The target is a bacterial protein containing an RNase H type-1 domain, a fold best known for cleaving the RNA strand of RNA–DNA hybrids. Its sequence is MVEDITPPKRIVLIFDGGSRGNPGPAYGSYRLELPDLPPMDRSIEFEEPLTNNQAEYRTLLAALETLVELLEQRGTPTHGTILEIQTDSELVARQLSGVYKVRNPKLQPLYDRVRALLARFDHWEVHWQPREVIYQYFGH

The starting design is a 66-residue minibinder with three helices: QNEVSEDFKADVMSFLLENFDGKDKPDEEKVEKALKKYADENGFSEAQKKAAKEVMKEFIRERQAQ

A model of the two together, with the target as the first chain:
């Protein structure tokens, strides 16, 4: 784990996805905080009905794809940084950290794609946050 | 005894979260029905059924505050 006096550079990814009904009309928002850049916020309205958990994973996937593309455009390697992911989804946080297995076949492909993108980073962490904290960013 | 381990309880919670977690409060009757089906399909003992019901109550209680 990281033990130093000078911490490595940290990228923060905050996301929230949801649906009205479960499944139902689905949405997501994410925020990327990179060093030396203003925060980048984006919103998504998904075309198809999704469960809440599908919307969470789809939003995280979109955020990671945007982050990787941004780093590539800037010539910034994914190595040498810590990616910190913040979510109010207990399921996503625990599945990413390995505490829970992914057993739902509708979630498995999304989880696999997320893990493939995360593997590009030397270090990443997932931190669960109360809904109130995430709500302050996105209003949902 | 491994019959009702922390891993068993985590598997039950994971089942509940994968199927019912969301922005809206879960429908308790649907959750209970799904848990009974899950318990039957996996051959839960009576001790496991009791423990699973307690996990379900915790899941429901935590989501009622949303």
């Amino acid at each position: 784990m990281v033990e130093d006096i000078t911490p490595p550079k940290r990228i923060v990814l905050i996301f929230d996805g949801g649906s009205r009904g479960n499944p139902g009309p689905a949405y997501g928002s994410y925020r990327l905080e990179l060093p030396d850049l203003p925060p980048m916020d984006r919103s998504i309205e998904f075309e198809e009905p999704l469960t809440n958990n599908q919307a969470e994973y789809r939003t995280l996937l979109a955020a990671l794809e945007t982050l990787v593309e941004l780093l590539e455009q800037r010539g910034t390697p994914t190595h040498g940084t810590i990616l910190e992911i913040q979510t109010d989804s207990e399921l996503v946080a625990r599945q990413l950290s390995g505490v829970y297995k992914v057993r739902n076949p509708k979630l498995q492909p999304l989880y696999d794609r997320v893990r493939a993108l995360l593997a590009r980073f030397d270090h990443w962490e997932v931190h669960w946050q109360p809904r109130e904290v995430i709500y302050q960013y996105f209003g949902h | 005894q491994n019959e009702v381990s922390e891993d068993f309880k985590a598997d039950v919670m994971s089942f509940l979260l994968e199927n019912f977690d969301g922005k809206d409060k879960p429908d308790e009757e649907k959750v209970e029905k799904a848990l009974k089906k899950y318990a039957d399909e996996n051959g839960f003992s009576e001790a496991q059924k009791k423990a699973a019901k307690e996990v379900m109550k915790e899941f429901i209680r935590e989501r009622q505050a949303q």

The site on the target includes helix residues Asn53, Glu90, Leu91 and Gln95, a loop running from Val99 to Asn104, and the acidic residues Asp16 and Asp88. All structures and outcomes here are computed predictions, not measurements. Each variant is built from and compared with the working design, the best one up to that point.

The first variant changes alanine 10 to histidine, leucine 17 to tyrosine, aspartate 21 to glycine and glutamate 62 to lysine. Originally, Ala10 and Leu17 touch target Tyr100, Asp21 makes a backbone hydrogen bond to target Asn22, and Glu62 lies near target Glu90. The outcome is a predicted loss of binding, and the starting design stays. His10 bonds to the backbone of target Val99 and Tyr17 keeps the leucine's partners, but Gly21 loses its contact, Lys62 approaches the like charge of target Arg94, and binder Glu18 loses its bonds to the target loop's backbone. No single edit can be blamed.

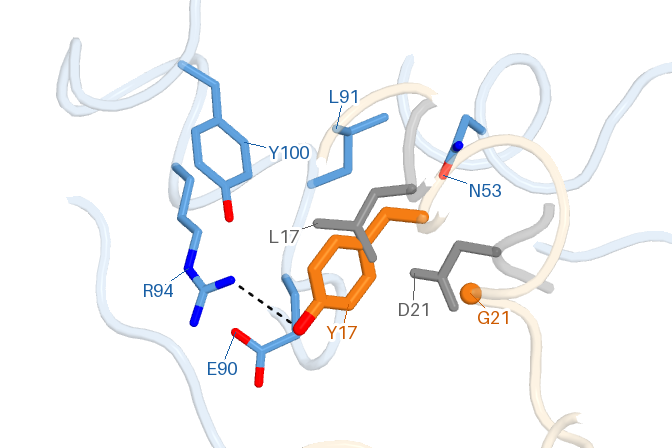
Leucine 17 to tyrosine and aspartate 21 to glycine, with old side chains gray, new ones orange, and target residues including Asn53, Glu90 and Tyr100 blue. Dashes in these pictures mark polar contacts in a single prediction; a bond that most other predictions lack is treated as absent in the text.

Serine 14 to asparagine alters a first-helix residue that rests against target Tyr100. Predicted affinity improves, and the edit is carried forward. Asn14 keeps that contact and adds hydrogen bonds to target Gln95 and the backbone of Lys101. The longer amide probably reaches polar partners that the serine hydroxyl cannot.

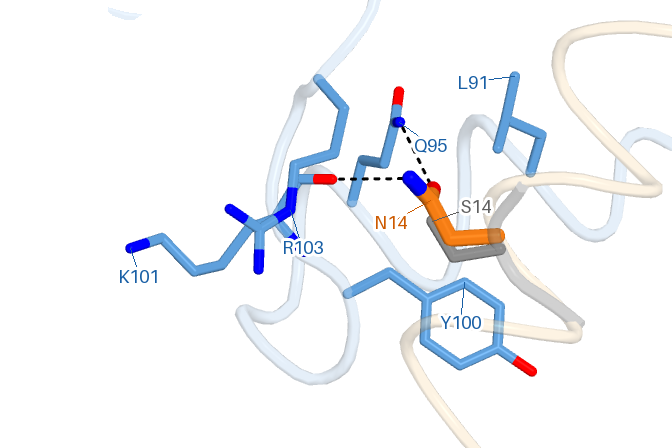
Serine 14 to asparagine, with target Gln95, Tyr100 and Lys101.

Leucine 17 to phenylalanine enlarges a first-helix side chain nestled among target Glu90, Leu91 and Tyr100. In the model the edit seems strongly unfavorable to binding, and it is dropped. The binder can no longer be placed reliably, perhaps because a rigid ring fits this space less well than a branched chain.

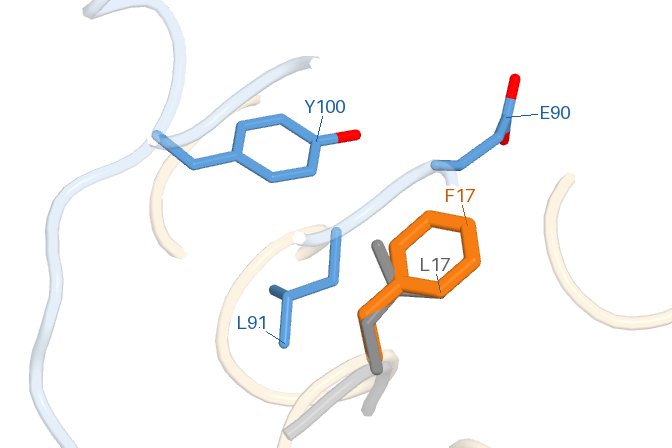
Leucine 17 to phenylalanine, with target Glu90, Leu91 and Tyr100.

The next variant combines aspartate 11 to alanine, glutamate 18 to aspartate, lysine 23 to glutamate and arginine 63 to methionine. Asp11, Lys23 and Arg63 form salt bridges with target Arg103, Asp16 and Glu90, respectively, while Glu18 bonds to target Gln95 and the loop backbone. The set is predicted to underperform the working design by a wide margin and is discarded. No dependable structure emerges, and the cost cannot be divided among the edits.

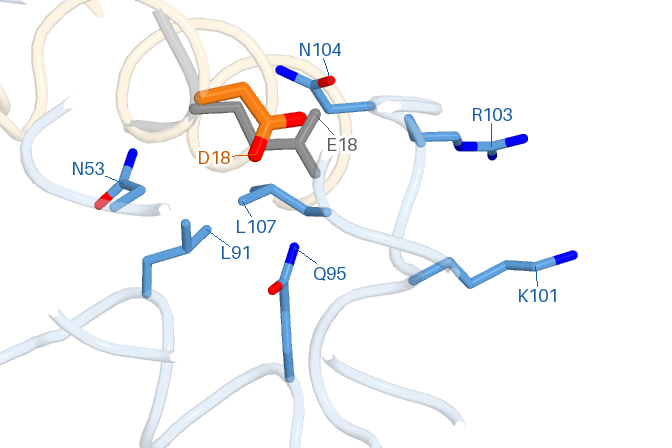
Glutamate 18 to aspartate, laid onto the earlier design's pose, with target Gln95, Arg103 and Asn104.

Glutamate 18 to alanine trims a first-helix residue that lies against target Leu91 and Leu107 and hydrogen-bonds to Gln95 and the backbone of Arg103 and Asn104. The outcome is a large loss of computed binding, so Glu18 stays. The variant's placement is uncertain, but a methyl group cannot accept hydrogen bonds, which likely explains the loss.

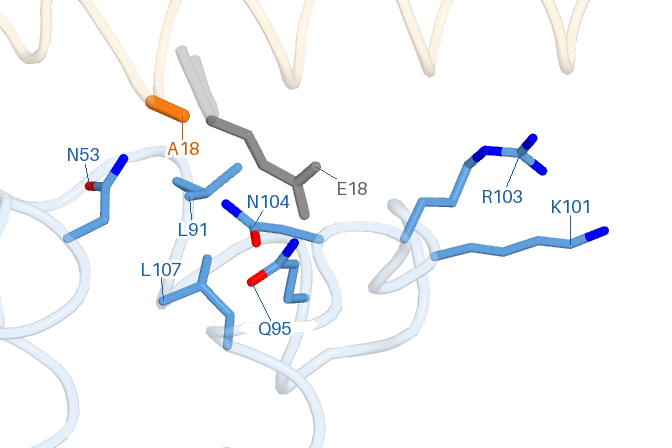
Glutamate 18 to alanine, with target Leu91, Gln95, Arg103 and Asn104.

Aspartate 21 to glycine, now alone, removes the side chain of a loop residue whose backbone bonds to target Asn22. Modelled affinity worsens, and the edit is set aside. Gly21 makes the same bond, so the contacts do not explain the result; added loop flexibility is one possibility.

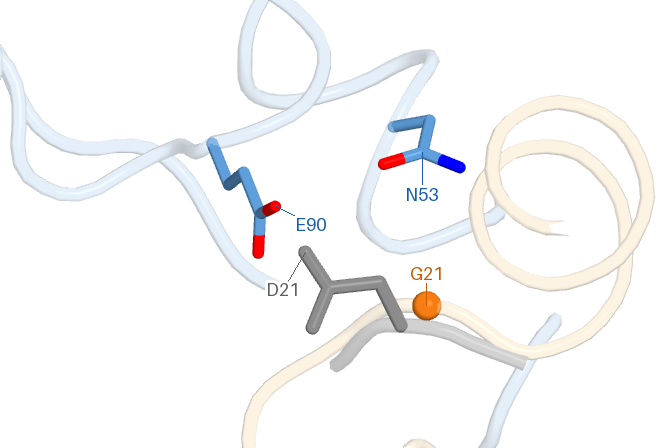
Aspartate 21 to glycine, with target Asn53 and Glu90.

Glutamate 32 to lysine reverses a charge on the second helix, at a position with no lasting target contact. The edit seems inconsequential for predicted binding and is not kept. Lys32 finds no partner either, as expected for a residue away from the interface.

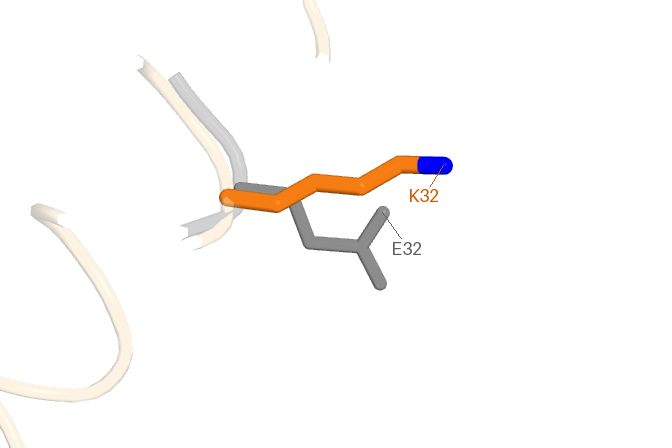
Glutamate 32 to lysine, with no target residue near enough to draw.

Glutamate 18 to methionine replaces the carboxylate bonded to target Gln95 and the loop backbone with a nonpolar chain of similar length. In the prediction, this variant falls far short of the working design and is dropped. It has no trustworthy bound arrangement, suggesting that length and packing cannot replace the hydrogen bonds.

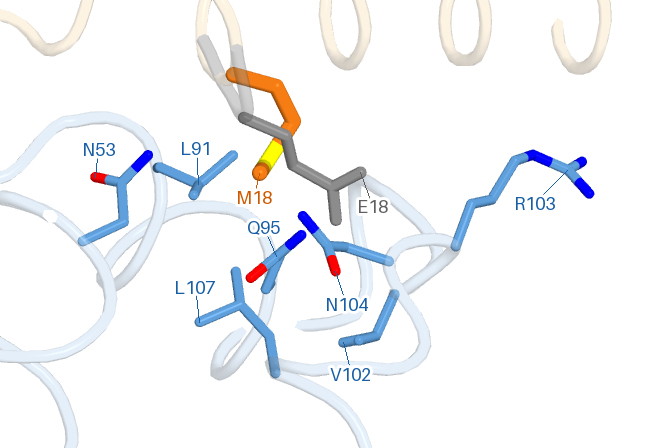
Glutamate 18 to methionine, with target Gln95, Arg103, Asn104 and Leu107.

Asparagine 14 to tryptophan puts a bulky ring where the amide meets target Gln95, Tyr100 and Lys101. The result is a steep predicted loss of binding, and Asn14 remains. The model finds no convincing complex. The indole is probably too large and cannot reproduce the amide's bonding pattern.

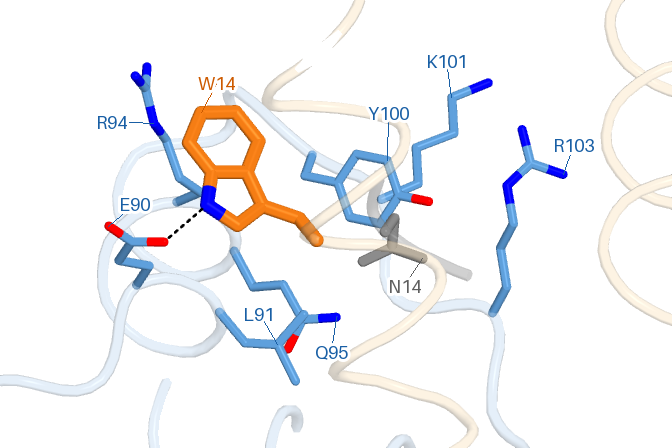
Asparagine 14 to tryptophan, with target Leu91, Gln95, Tyr100 and Lys101.

Arginine 63 to leucine makes a nonpolar residue of the third helix's salt-bridge partner for target Glu90. Computed affinity worsens sharply, and the edit is rejected. The binder's position becomes uncertain. A plausible cause is that target Glu90 is left beside the binder's acidic Glu62 without a compensating positive charge.

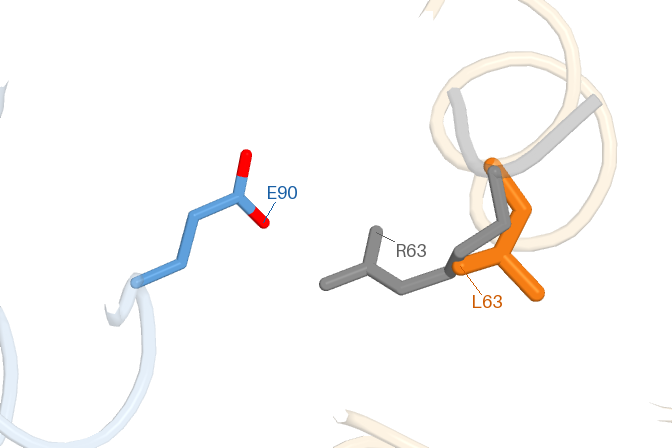
Arginine 63 to leucine, with target Glu90.

Aspartate 21 to histidine places a ring at the loop position whose backbone bonds to target Asn22. The edit appears highly unfavorable to modelled binding, so Asp21 is retained. No reliable contacts are available to explain this, though the loop may have little room for a larger side chain.

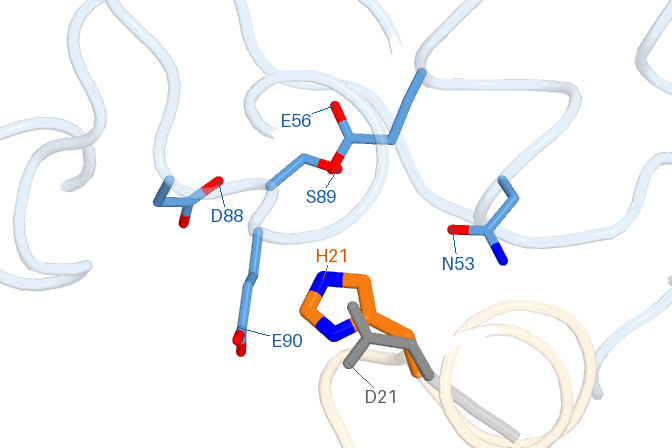
Aspartate 21 to histidine, with target Asn53, Glu56, Asp88 and Glu90.

Asparagine 14 to methionine exchanges the amide bonded to target Gln95 and Lys101 for a flexible nonpolar chain. The variant is predicted to trail the working design badly and is not adopted. Met14 touches target Leu91 and Tyr100 but makes no hydrogen bonds. Binder Leu17 loses target Tyr100, and binder Glu18 loses target Asn53 and Leu91, although binder Lys23 gains salt bridges to target Glu56 and Asp88. As with tryptophan, extra nonpolar surface seems a poor trade for a compact polar fit.

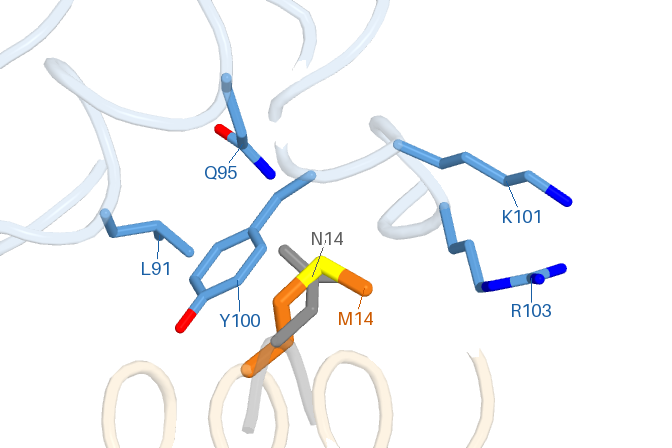
Asparagine 14 to methionine, with target Leu91, Gln95 and Tyr100.

Another variant joins asparagine 19 to serine, phenylalanine 20 to valine, glutamate 62 to asparagine and arginine 63 to alanine. Asn19 and Phe20, on the first helix, only graze target Asn22, while Glu62 and Arg63 face target Glu90. The predicted outcome is a large loss of binding, and the set is dropped. Asn62 brushes Glu90, and the other new residues have no stable contact. Losing the salt bridge probably contributes, as with Leu63, but the other edits may matter too.

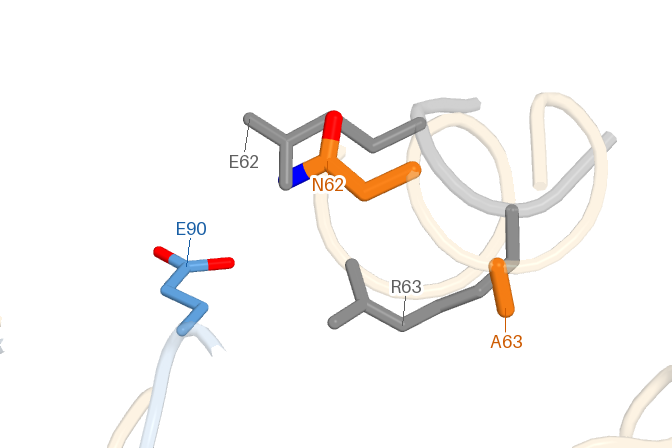
Glutamate 62 to asparagine and arginine 63 to alanine, with target Glu90.

Aspartate 11 to glutamine neutralizes the first-helix residue paired with target Arg103. Predicted affinity is about maintained, and the working design is unchanged. Gln11 only skims the arginine, which suggests that this salt bridge adds little.

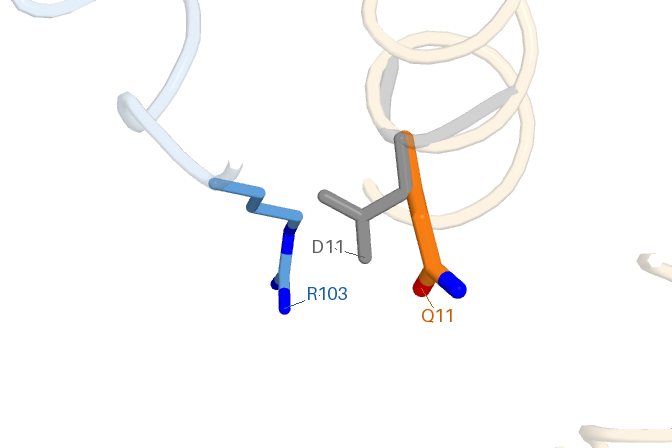
Aspartate 11 to glutamine, with target Arg103.

Glutamine 66 to aspartate adds a charge at the binder's C-terminus, which has no persistent contact with the target. The edit seems to make no real difference to computed binding and is left out. Asp66 likewise stays unengaged, the likely reason for its neutrality.

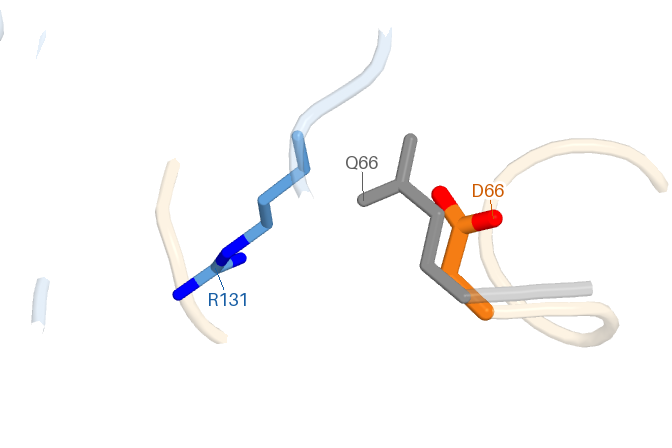
Glutamine 66 to aspartate, with target Arg131.

Glutamate 18 to tyrosine offers a phenol in place of the carboxylate held by target Gln95, Arg103 and Asn104. The variant greatly underperforms the working design in predicted binding and is discarded. Its orientation is unresolved; presumably a hydroxyl on a large ring cannot match the carboxylate's bonding geometry.

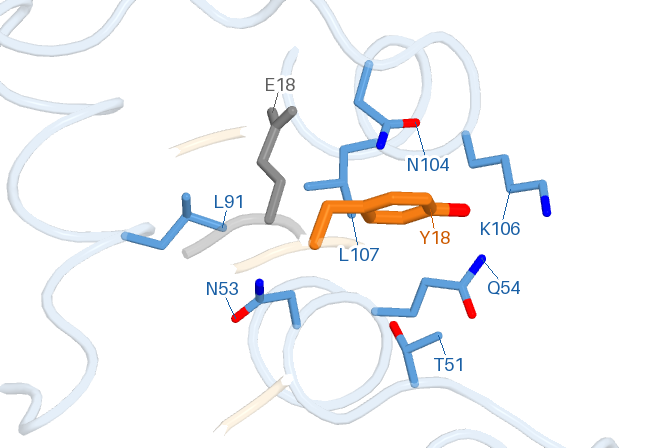
Glutamate 18 to tyrosine, with target Asn53, Leu91, Asn104 and Leu107.

Alanine 10 to histidine, this time alone, enlarges a first-helix residue that touches target Tyr100. The outcome is a gain in predicted binding, and His10 joins Asn14 in the working design. The histidine lies against both Val99 and Tyr100 of the target, so broader coverage of the loop is the likely benefit.

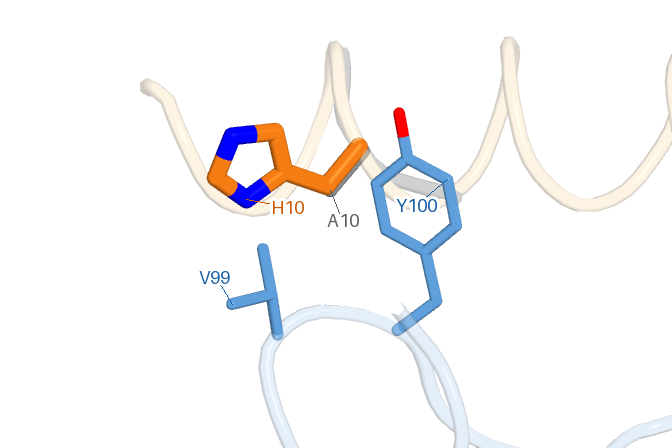
Alanine 10 to histidine, with target Val99 and Tyr100.

Leucine 17 to phenylalanine is tried with His10 present, again replacing the side chain among target Glu90, Leu91 and Tyr100. Expected affinity worsens greatly, and Leu17 stays. Once more the model cannot settle on a complex, supporting the inference that an aromatic ring fits poorly here.

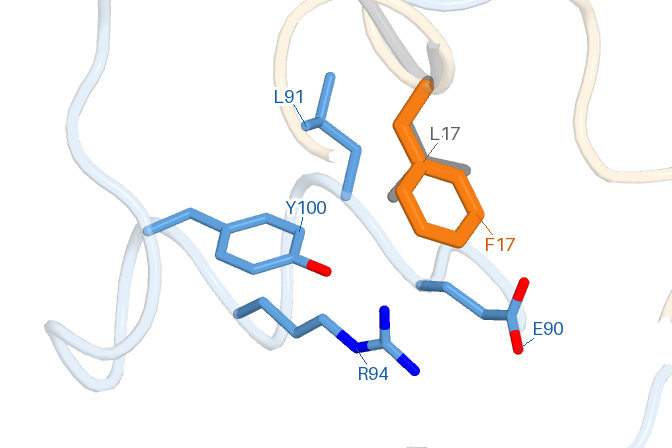
Leucine 17 to phenylalanine, with target Glu90, Leu91, Arg94 and Tyr100.

A further variant combines aspartate 21 to glycine, lysine 57 to glutamate, glutamate 62 to lysine and arginine 63 to methionine. Beforehand, the Asp21 backbone bonds to target Asn22, Lys57 on the third helix has no regular partner, Glu62 sits near the like charge of target Glu90, and Arg63 pairs with that glutamate. The set is predicted to outperform the working design, and all four edits are kept. Gly21 preserves the backbone bond, while Glu57 and Met63 make no lasting contact. Lys62 lies against target Glu90 and takes over the salt bridge, and binder Lys23 gains a bridge to target Asp88 and contact with Arg131.

Moving the positive charge to position 62 may satisfy target Glu90 while removing a repulsion. That would explain why Arg63 is dispensable here, though no edit can be credited separately. Gly21 was unfavorable alone, so its presence does not show that it helps.

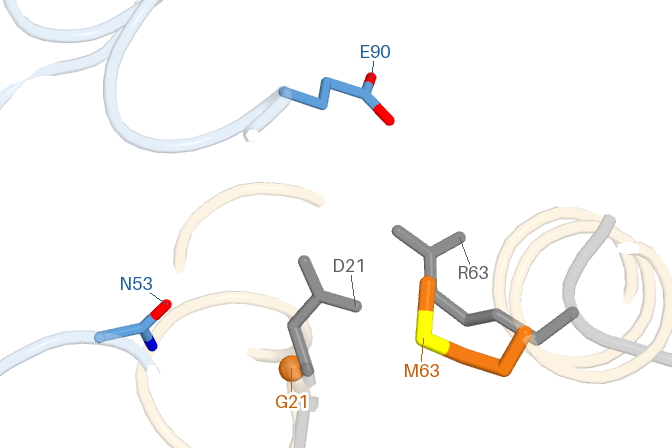
Aspartate 21 to glycine and arginine 63 to methionine, with target Asn53 and Glu90.

This variant is the best overall, with predicted binding far better than the start and a confidently modelled interface. It carries His10, Asn14, Gly21, Glu57, Lys62 and Met63, and its sequence is QNEVSEDFKHDVMNFLLENFGGKDKPDEEKVEKALKKYADENGFSEAQKKAAKEVMEEFIRKMQAQ

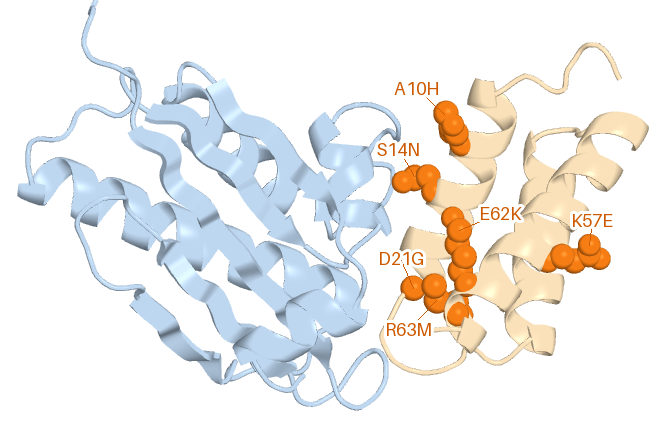
The whole final complex, with the target pale blue, the binder pale orange, and side chains that differ from the start as orange spheres.

The predictions favor a binder whose first helix carries most of the interface. Position 18 calls for glutamate, bonding to target Gln95 and the backbone of Arg103 and Asn104. Position 14 favors asparagine, a compact amide that reaches target Gln95 and Lys101. Leucine suits position 17, against target Leu91 and Tyr100, while binder His10 and Met13 add to the packing around that tyrosine.

Beyond this helix, the favored design holds Lys23 near target Asp16 and Asp88, keeps a backbone bond from position 21 to target Asn22, and presents a positive side chain to target Glu90, from position 62 in place of 63. Binder positions 11, 32 and 66 tolerate the edits tried. The predictions argue against aromatic rings at 17, large nonpolar residues at 14, replacing Glu18, histidine at 21, and leaving target Glu90 without a positive partner.